# Fitting a minibinder to an archaeal VOC family protein

The target, a VOC family protein from a Thorarchaeota archaeon: MSRVYYFEMPVEDFERAIEFYETVFGWKITRSERPSGPYYSVNTGDDTKPGINGSFFKKEEGWSSVSNVINVDDIDDCITKLQELGGEIVFPKTTINGVGYLAYFKDTEGNTFGMMQNDPEAKSKDGM

The starting binder, 71 residues long: GLSKKEIKEVPKRLARKYLPGLPRVHYMAANPSADDIIEVMKKKGFKDIKKLTKKQAIELHAALFERLYNQ

Co-folded model of the target and the binder:
């Protein structure tokens, strides 16, 4: 079985959203620097409580809703199955070194999800 | 040919066109240089950034994501 384990939330104004969620729900939102620019990780509780963590990303034209990421055991098998059942890969499987593999798909209902296979041994061939 | 500024803008326009509804922080938060884009284009065998198909544009973004997040 594969769970939704992570959310990605579109945000127009990061400082305003941070104040809102920290004040109302006690979330801990941390900025970190990445080669791609600032990244906002969202902690919604510790591991002893039910729930999922997520991230904020900059809202863009045409994107207005939270999206979820499903943690999967075998992303290649999932890709094969979802395509057979009418789903579409909208962002191909990519490697995140030391973390795993990420892809995005559209389901039969028009919803977009991410899926991530954890693999601490993952290593990109592009770095060759 | 396109200037470096123009090269940097084409992937952004293609992402808006072909990747609506995806978390842009994972694709477009990568701020690739024109040189990064040119190198990935060469590795993928894509000859003209203005003539990329939808599939090729998505592959370009995935390769840029992978390149920049793994540096």

The site lies mostly on target strands and loops. Binder helix 4 covers a hydrophobic patch formed by target F91, P92, I96 and L102, while helix 2 meets target F57, Y104 and the acidic E8 and E60. All structures and changes in binding described here are computed, and none has been checked by measurement.

## 1. Positions 20, 24 and 65

Problem: How does P20V/R24Y/F65L compare with the starting binder?

Solution: It is predicted to bind more weakly, and no reliable pose emerges. Binder P20 has no steady contact, but R24 rests on target E60, and F65 on target F91, T94, I96 and L102. Leucine may cover that patch less well, though no swap is isolated.

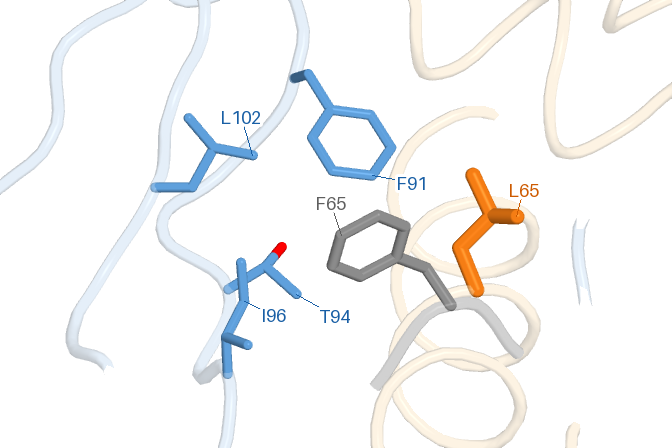
F65L beside target F91, T94, I96 and L102, with the old side chain gray, the new one orange and target residues blue. Here and below, any dashes link polar atoms that lie close in one sampled model; the text goes by what most predictions agree on, which may be fewer bonds.

## 2. Positions 20, 23 and 25

Problem: What does P20R/P23D/V25I do to the starting binder?

Solution: The mutant underperforms in silico, with its placement uncertain. Originally, binder P23 lies against target Y104 and V25 against target F57. Aspartate may be costly to bury among aromatic rings.

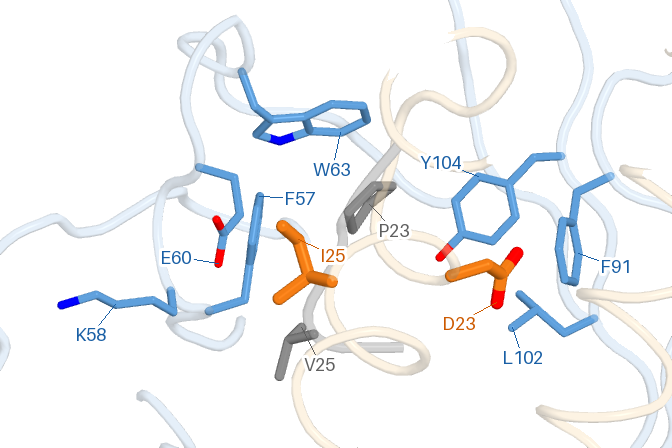
V25I and P23D near target F57, W63 and Y104.

## 3. Position 62

Problem: What follows from A62P, in helix 4?

Solution: It is expected to reduce affinity sharply. Binder A62 fits against target F91 and P92, whereas the mutant has no dependable pose. Proline lacks the amide hydrogen that helices rely on, so it probably distorts this one.

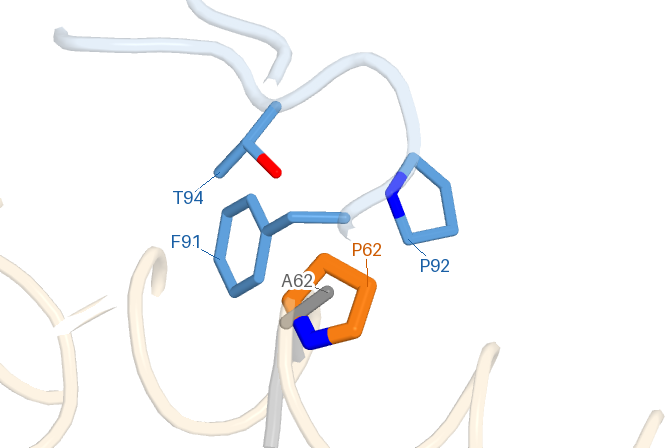
A62P beside target F91, P92 and T94.

## 4. Position 25

Problem: How does V25Y, in helix 2, fare?

Solution: Predicted affinity is about unchanged. Binder V25 contacts target F57, and the tyrosine contacts target F91 instead, apparently an even trade of aromatic partners. The starting binder stays.

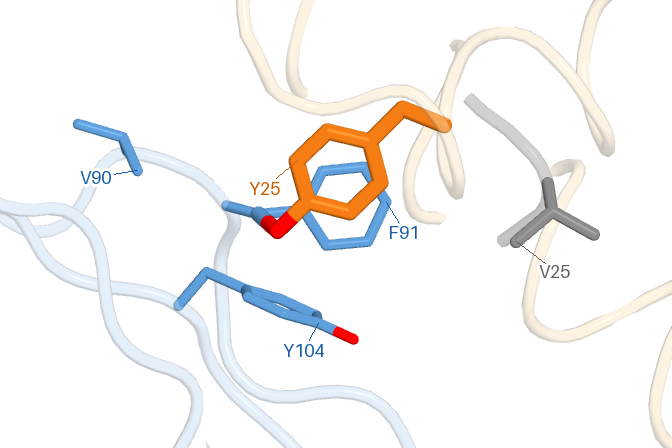
V25Y near target V90, F91 and Y104, with the old binder overlaid on the new pose.

## 5. Position 23

Problem: What is the effect of P23I, also in helix 2?

Solution: It performs much like the starting binder in silico and is not kept. Isoleucine retains proline's contact with target Y104 and adds target F91. A nonpolar replacement seems tolerated, but the extra contact brings no clear gain.

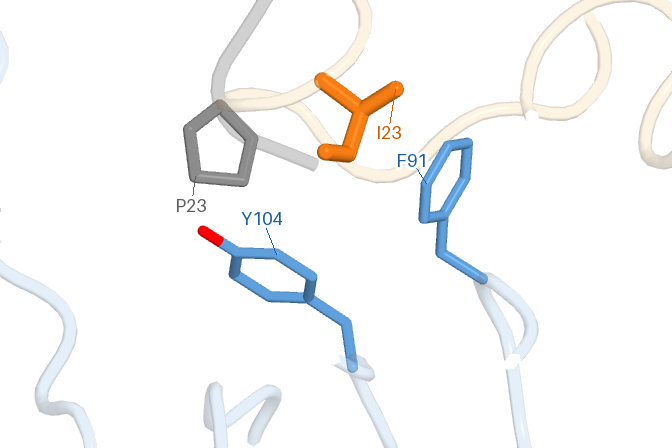
P23I beside target F91 and Y104, with the old binder overlaid on the new pose.

## 6. Positions 27, 29 and 43

Problem: Where does Y27M/A29R/K43R leave the design?

Solution: Expected affinity stays about level, so the starting binder remains. Binder position 27 has no steady partner either way. Where A29 only grazes the target, R29 reaches target S36 and K58 and forms a salt bridge with E60. However, R43 loses the lysine's bridge to target D126, so the changes may cancel.

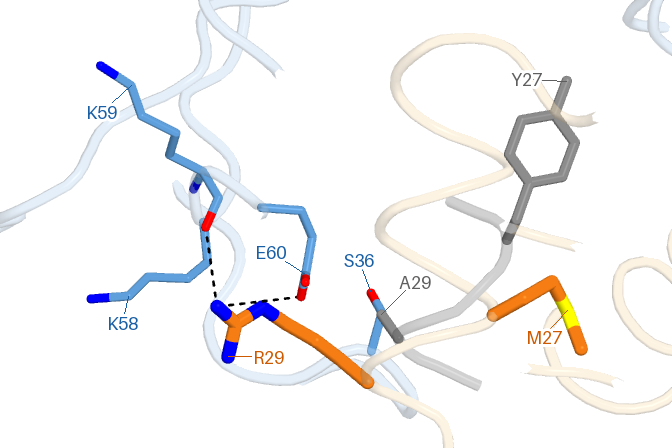
A29R and Y27M near target S36, K58 and E60, with the old binder overlaid on the new pose.

## 7. Position 61

Problem: What happens with H61L, in helix 4?

Solution: The mutant is predicted to bind far more tightly and becomes the best design so far. Both side chains merely brush target F91, so direct contact does not explain this. The pose shifts: binder L19 meets target V90, and binder R24 leaves target E60 for a salt bridge with E8 and a hydrogen bond to Y39. Binder P23 and V25 release target Y104 and F57. Nonpolar leucine may favor this arrangement indirectly.

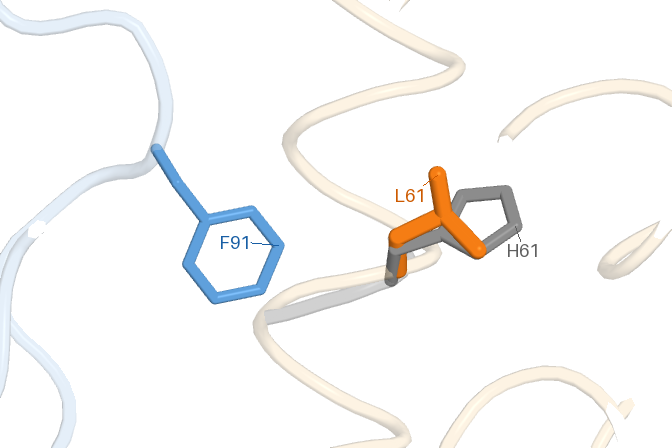
H61L next to target F91.

## 8. Positions 27 and 28

Problem: What does Y27Q/M28V do on top of H61L?

Solution: It is expected to enhance affinity, and both swaps carry forward. In the shifted pose, binder Y27 spreads over target S36 through Y39 and F57. The slimmer glutamine keeps target G37 and F57 and hydrogen-bonds to the backbone of P38 and K58, which may suit this edge better. Binder V28 largely gives up methionine's contact with target S36, while L68 gains one. The credit cannot be divided.

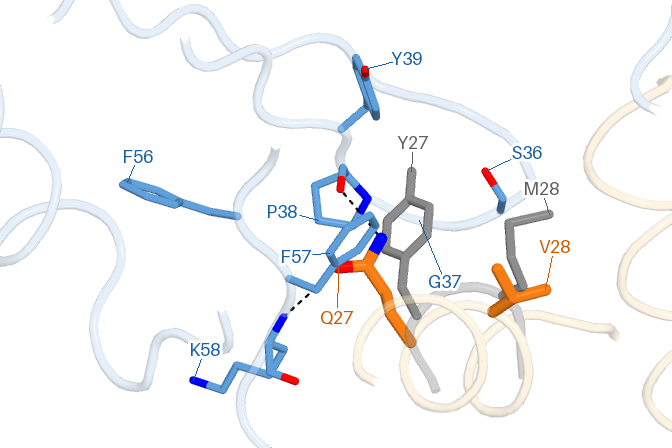
Y27Q and M28V near target S36, G37, P38, F57 and K58.

## 9. Positions 19, 28 and 69

Problem: How does L19I/V28I/Y69W compare with the best design so far?

Solution: Weaker binding is predicted. Binder I19 keeps target F91 but loses V90. Binder I28 sits closer to target S36, and W69 adds target Y39 and F57 to the tyrosine's S36 and I96. The contacts, mostly gains, do not readily explain the decline.

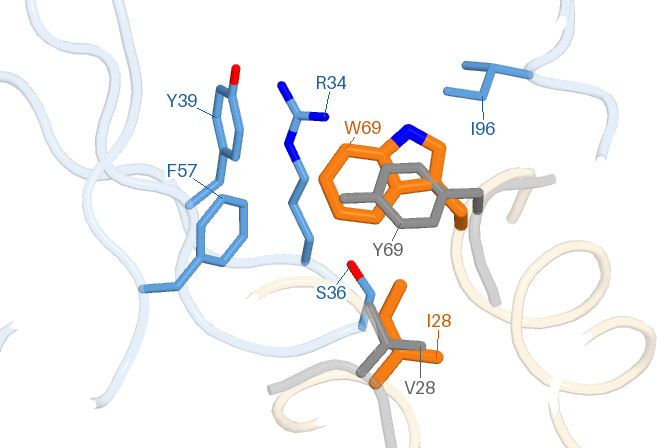
Y69W and V28I near target S36, Y39, F57 and I96.

## 10. Positions 24, 61 and 69

Problem: What comes of R24Y/L61Y/Y69R?

Solution: This mutant underperforms in silico. Binder Y24 still touches target F57 and L102 but cannot keep arginine's salt bridge to E8. Binder R69 leaves target S36 and brings positive charge near target R34, and binder R16 loses its bridge to target E60. Position 61 still only skims target F91. Poorer charge pairing is a plausible cause.

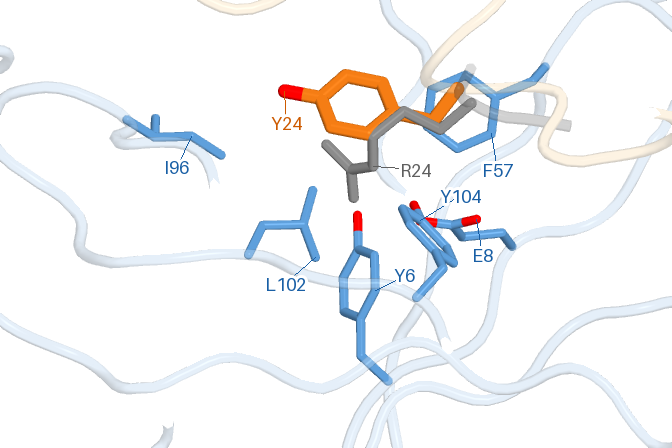
R24Y near target E8, F57 and L102.

## 11. Positions 22, 67 and 68

Problem: What is the outcome of L22V/R67K/L68F?

Solution: These swaps are expected to reduce affinity. Binder V22 keeps target Y104, trades T112 for F91 and gains a backbone hydrogen bond to W63. Binder K67 loses arginine's contact with target M128, while F68 adds target P35. Elsewhere, binder P23 stops packing against target P10, and R24 against target E8 and F57, which may outweigh the gains.

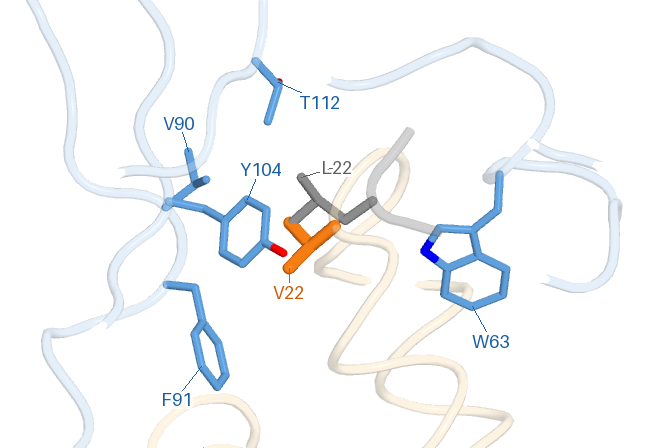
L22V near target W63, F91, Y104 and T112.

## 12. Positions 19, 65 and 69

Problem: How does the design respond to L19F/F65R/Y69F?

Solution: It is predicted to bind much more weakly, with no trustworthy pose. Beforehand, binder L19 covers target V90 and F91, F65 covers target F91, T94 and L102, and Y69 covers target S36 and I96. Placing arginine's charge on the hydrophobic patch is a likely problem, though it is not tested alone.

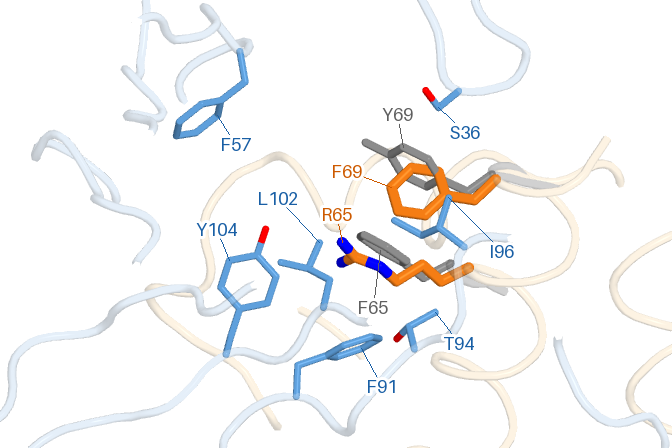
F65R and Y69F near target S36, F91, I96 and L102.

## 13. Positions 26, 27 and 31

Problem: What does H26N/Q27L/N31H change?

Solution: Predicted affinity falls. Binder N26 loses most of histidine's contact with target E60 and W63. Binder L27 has no polar group to bond to the backbone of target P38 and K58, and H31 drops asparagine's bond to the backbone of target S36. This exposed backbone seems to prefer hydrogen-bonding partners.

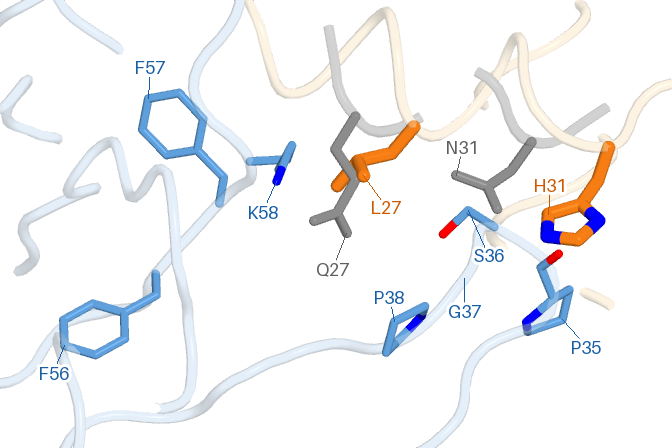
Q27L and N31H near target S36, G37, P38 and K58.

## 14. Positions 21, 23 and 39

Problem: How does G21E/P23L/E39A fare?

Solution: It outperforms the best design so far in silico, and all three swaps are kept. Where binder G21 hardly reaches the target, E21 lies against target W63 and hydrogen-bonds to T112. Binder L23 retains proline's contacts with target P10, F57 and W63 and exchanges S67 for M9. Binder position 39 has no steady contact either way. Fuller packing around target W63 may drive the gain, even though binder Q27 loses its bond to target K58.

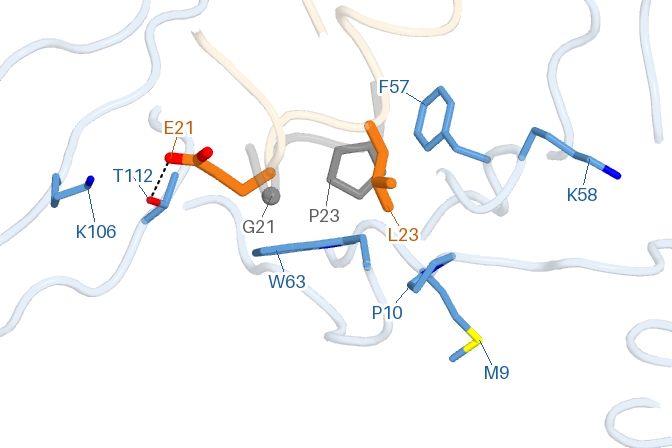
P23L and G21E near target M9, P10, F57, W63 and T112.

## 15. Positions 21, 24 and 65

Problem: What results from adding E21N/R24V/F65W?

Solution: A large drop in affinity is expected. The pose shifts, binder N21 loses target T112, and V24 forfeits the salt bridge to target E8 and the hydrogen bond to Y104. Binder W65 touches the same residues as phenylalanine. The lost polar links may be responsible, though tryptophan's bulk could contribute.

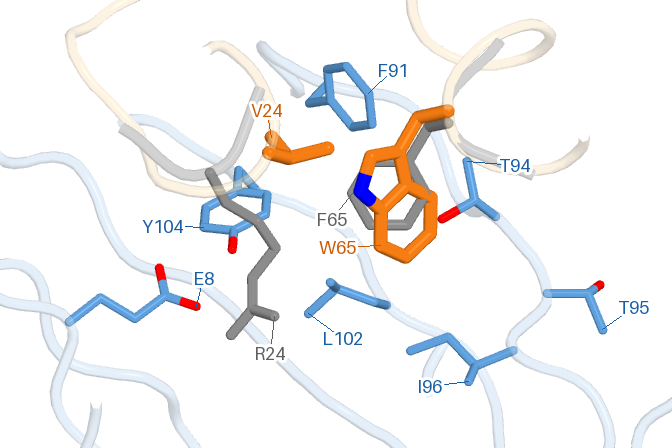
F65W and R24V near target E8, F91, I96, L102 and Y104.

## 16. Positions 22, 31 and 70

Problem: How does L22K/N31F/N70D perform?

Solution: It underperforms badly in silico. The pose shifts, and binder K22 abandons target F91 and Y104 for S65. Binder F31 loses the bond to the backbone of target S36. Binder D70 still bonds to target N97 but loses asparagine's bonds to the backbone of T95 and N97. Charge at a hydrophobic contact and missing hydrogen-bond donors could both matter.

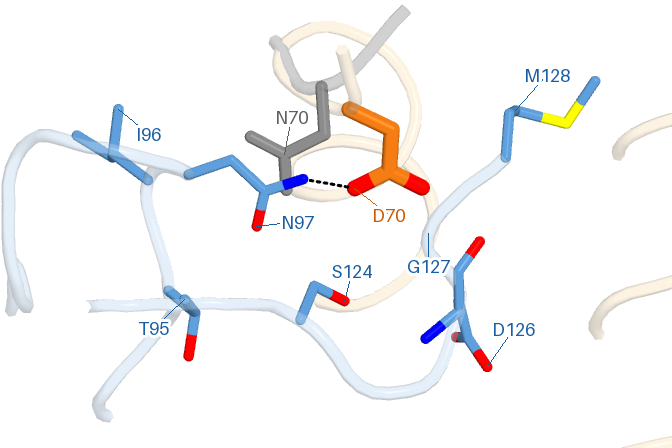
N70D near target T95, I96 and N97.

## What this target wants

The best design overall carries G21E/P23L/Y27Q/M28V/E39A/H61L. It is predicted to bind far more tightly than the starting binder, with a confidently modelled interface.

Its sequence: GLSKKEIKEVPKRLARKYLPELLRVHQVAANPSADDIIAVMKKKGFKDIKKLTKKQAIELLAALFERLYNQ

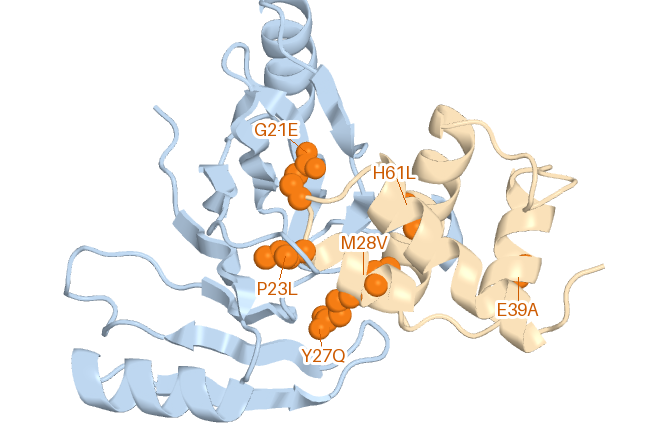
The final complex, with the target pale blue, the binder pale orange and side chains that differ from the start as orange spheres.

The predictions favor a hydrophobic center: binder L19, L22, V25, I58, A62 and F65 gather around target F91, while binder L23 sits against target M9, P10, F57 and W63. Leucine at binder position 61 gives the only gain traced to a single swap, despite little direct contact.

Around that center, they favor matched polar partners. Binder R24, R16 and K43 pair with target E8, E60 and D126, respectively, and binder E21 bonds to target T112. The amides of binder Q27, N31 and N70 bond to target backbone at P38, S36 and T95/N97.

The predictions most clearly disfavor proline at binder position 62. Because the other evidence comes from combined swaps, they argue more tentatively against replacing R24 or F65, putting charge at 22, 23 or 69, and removing the amides at 27, 31 and 70.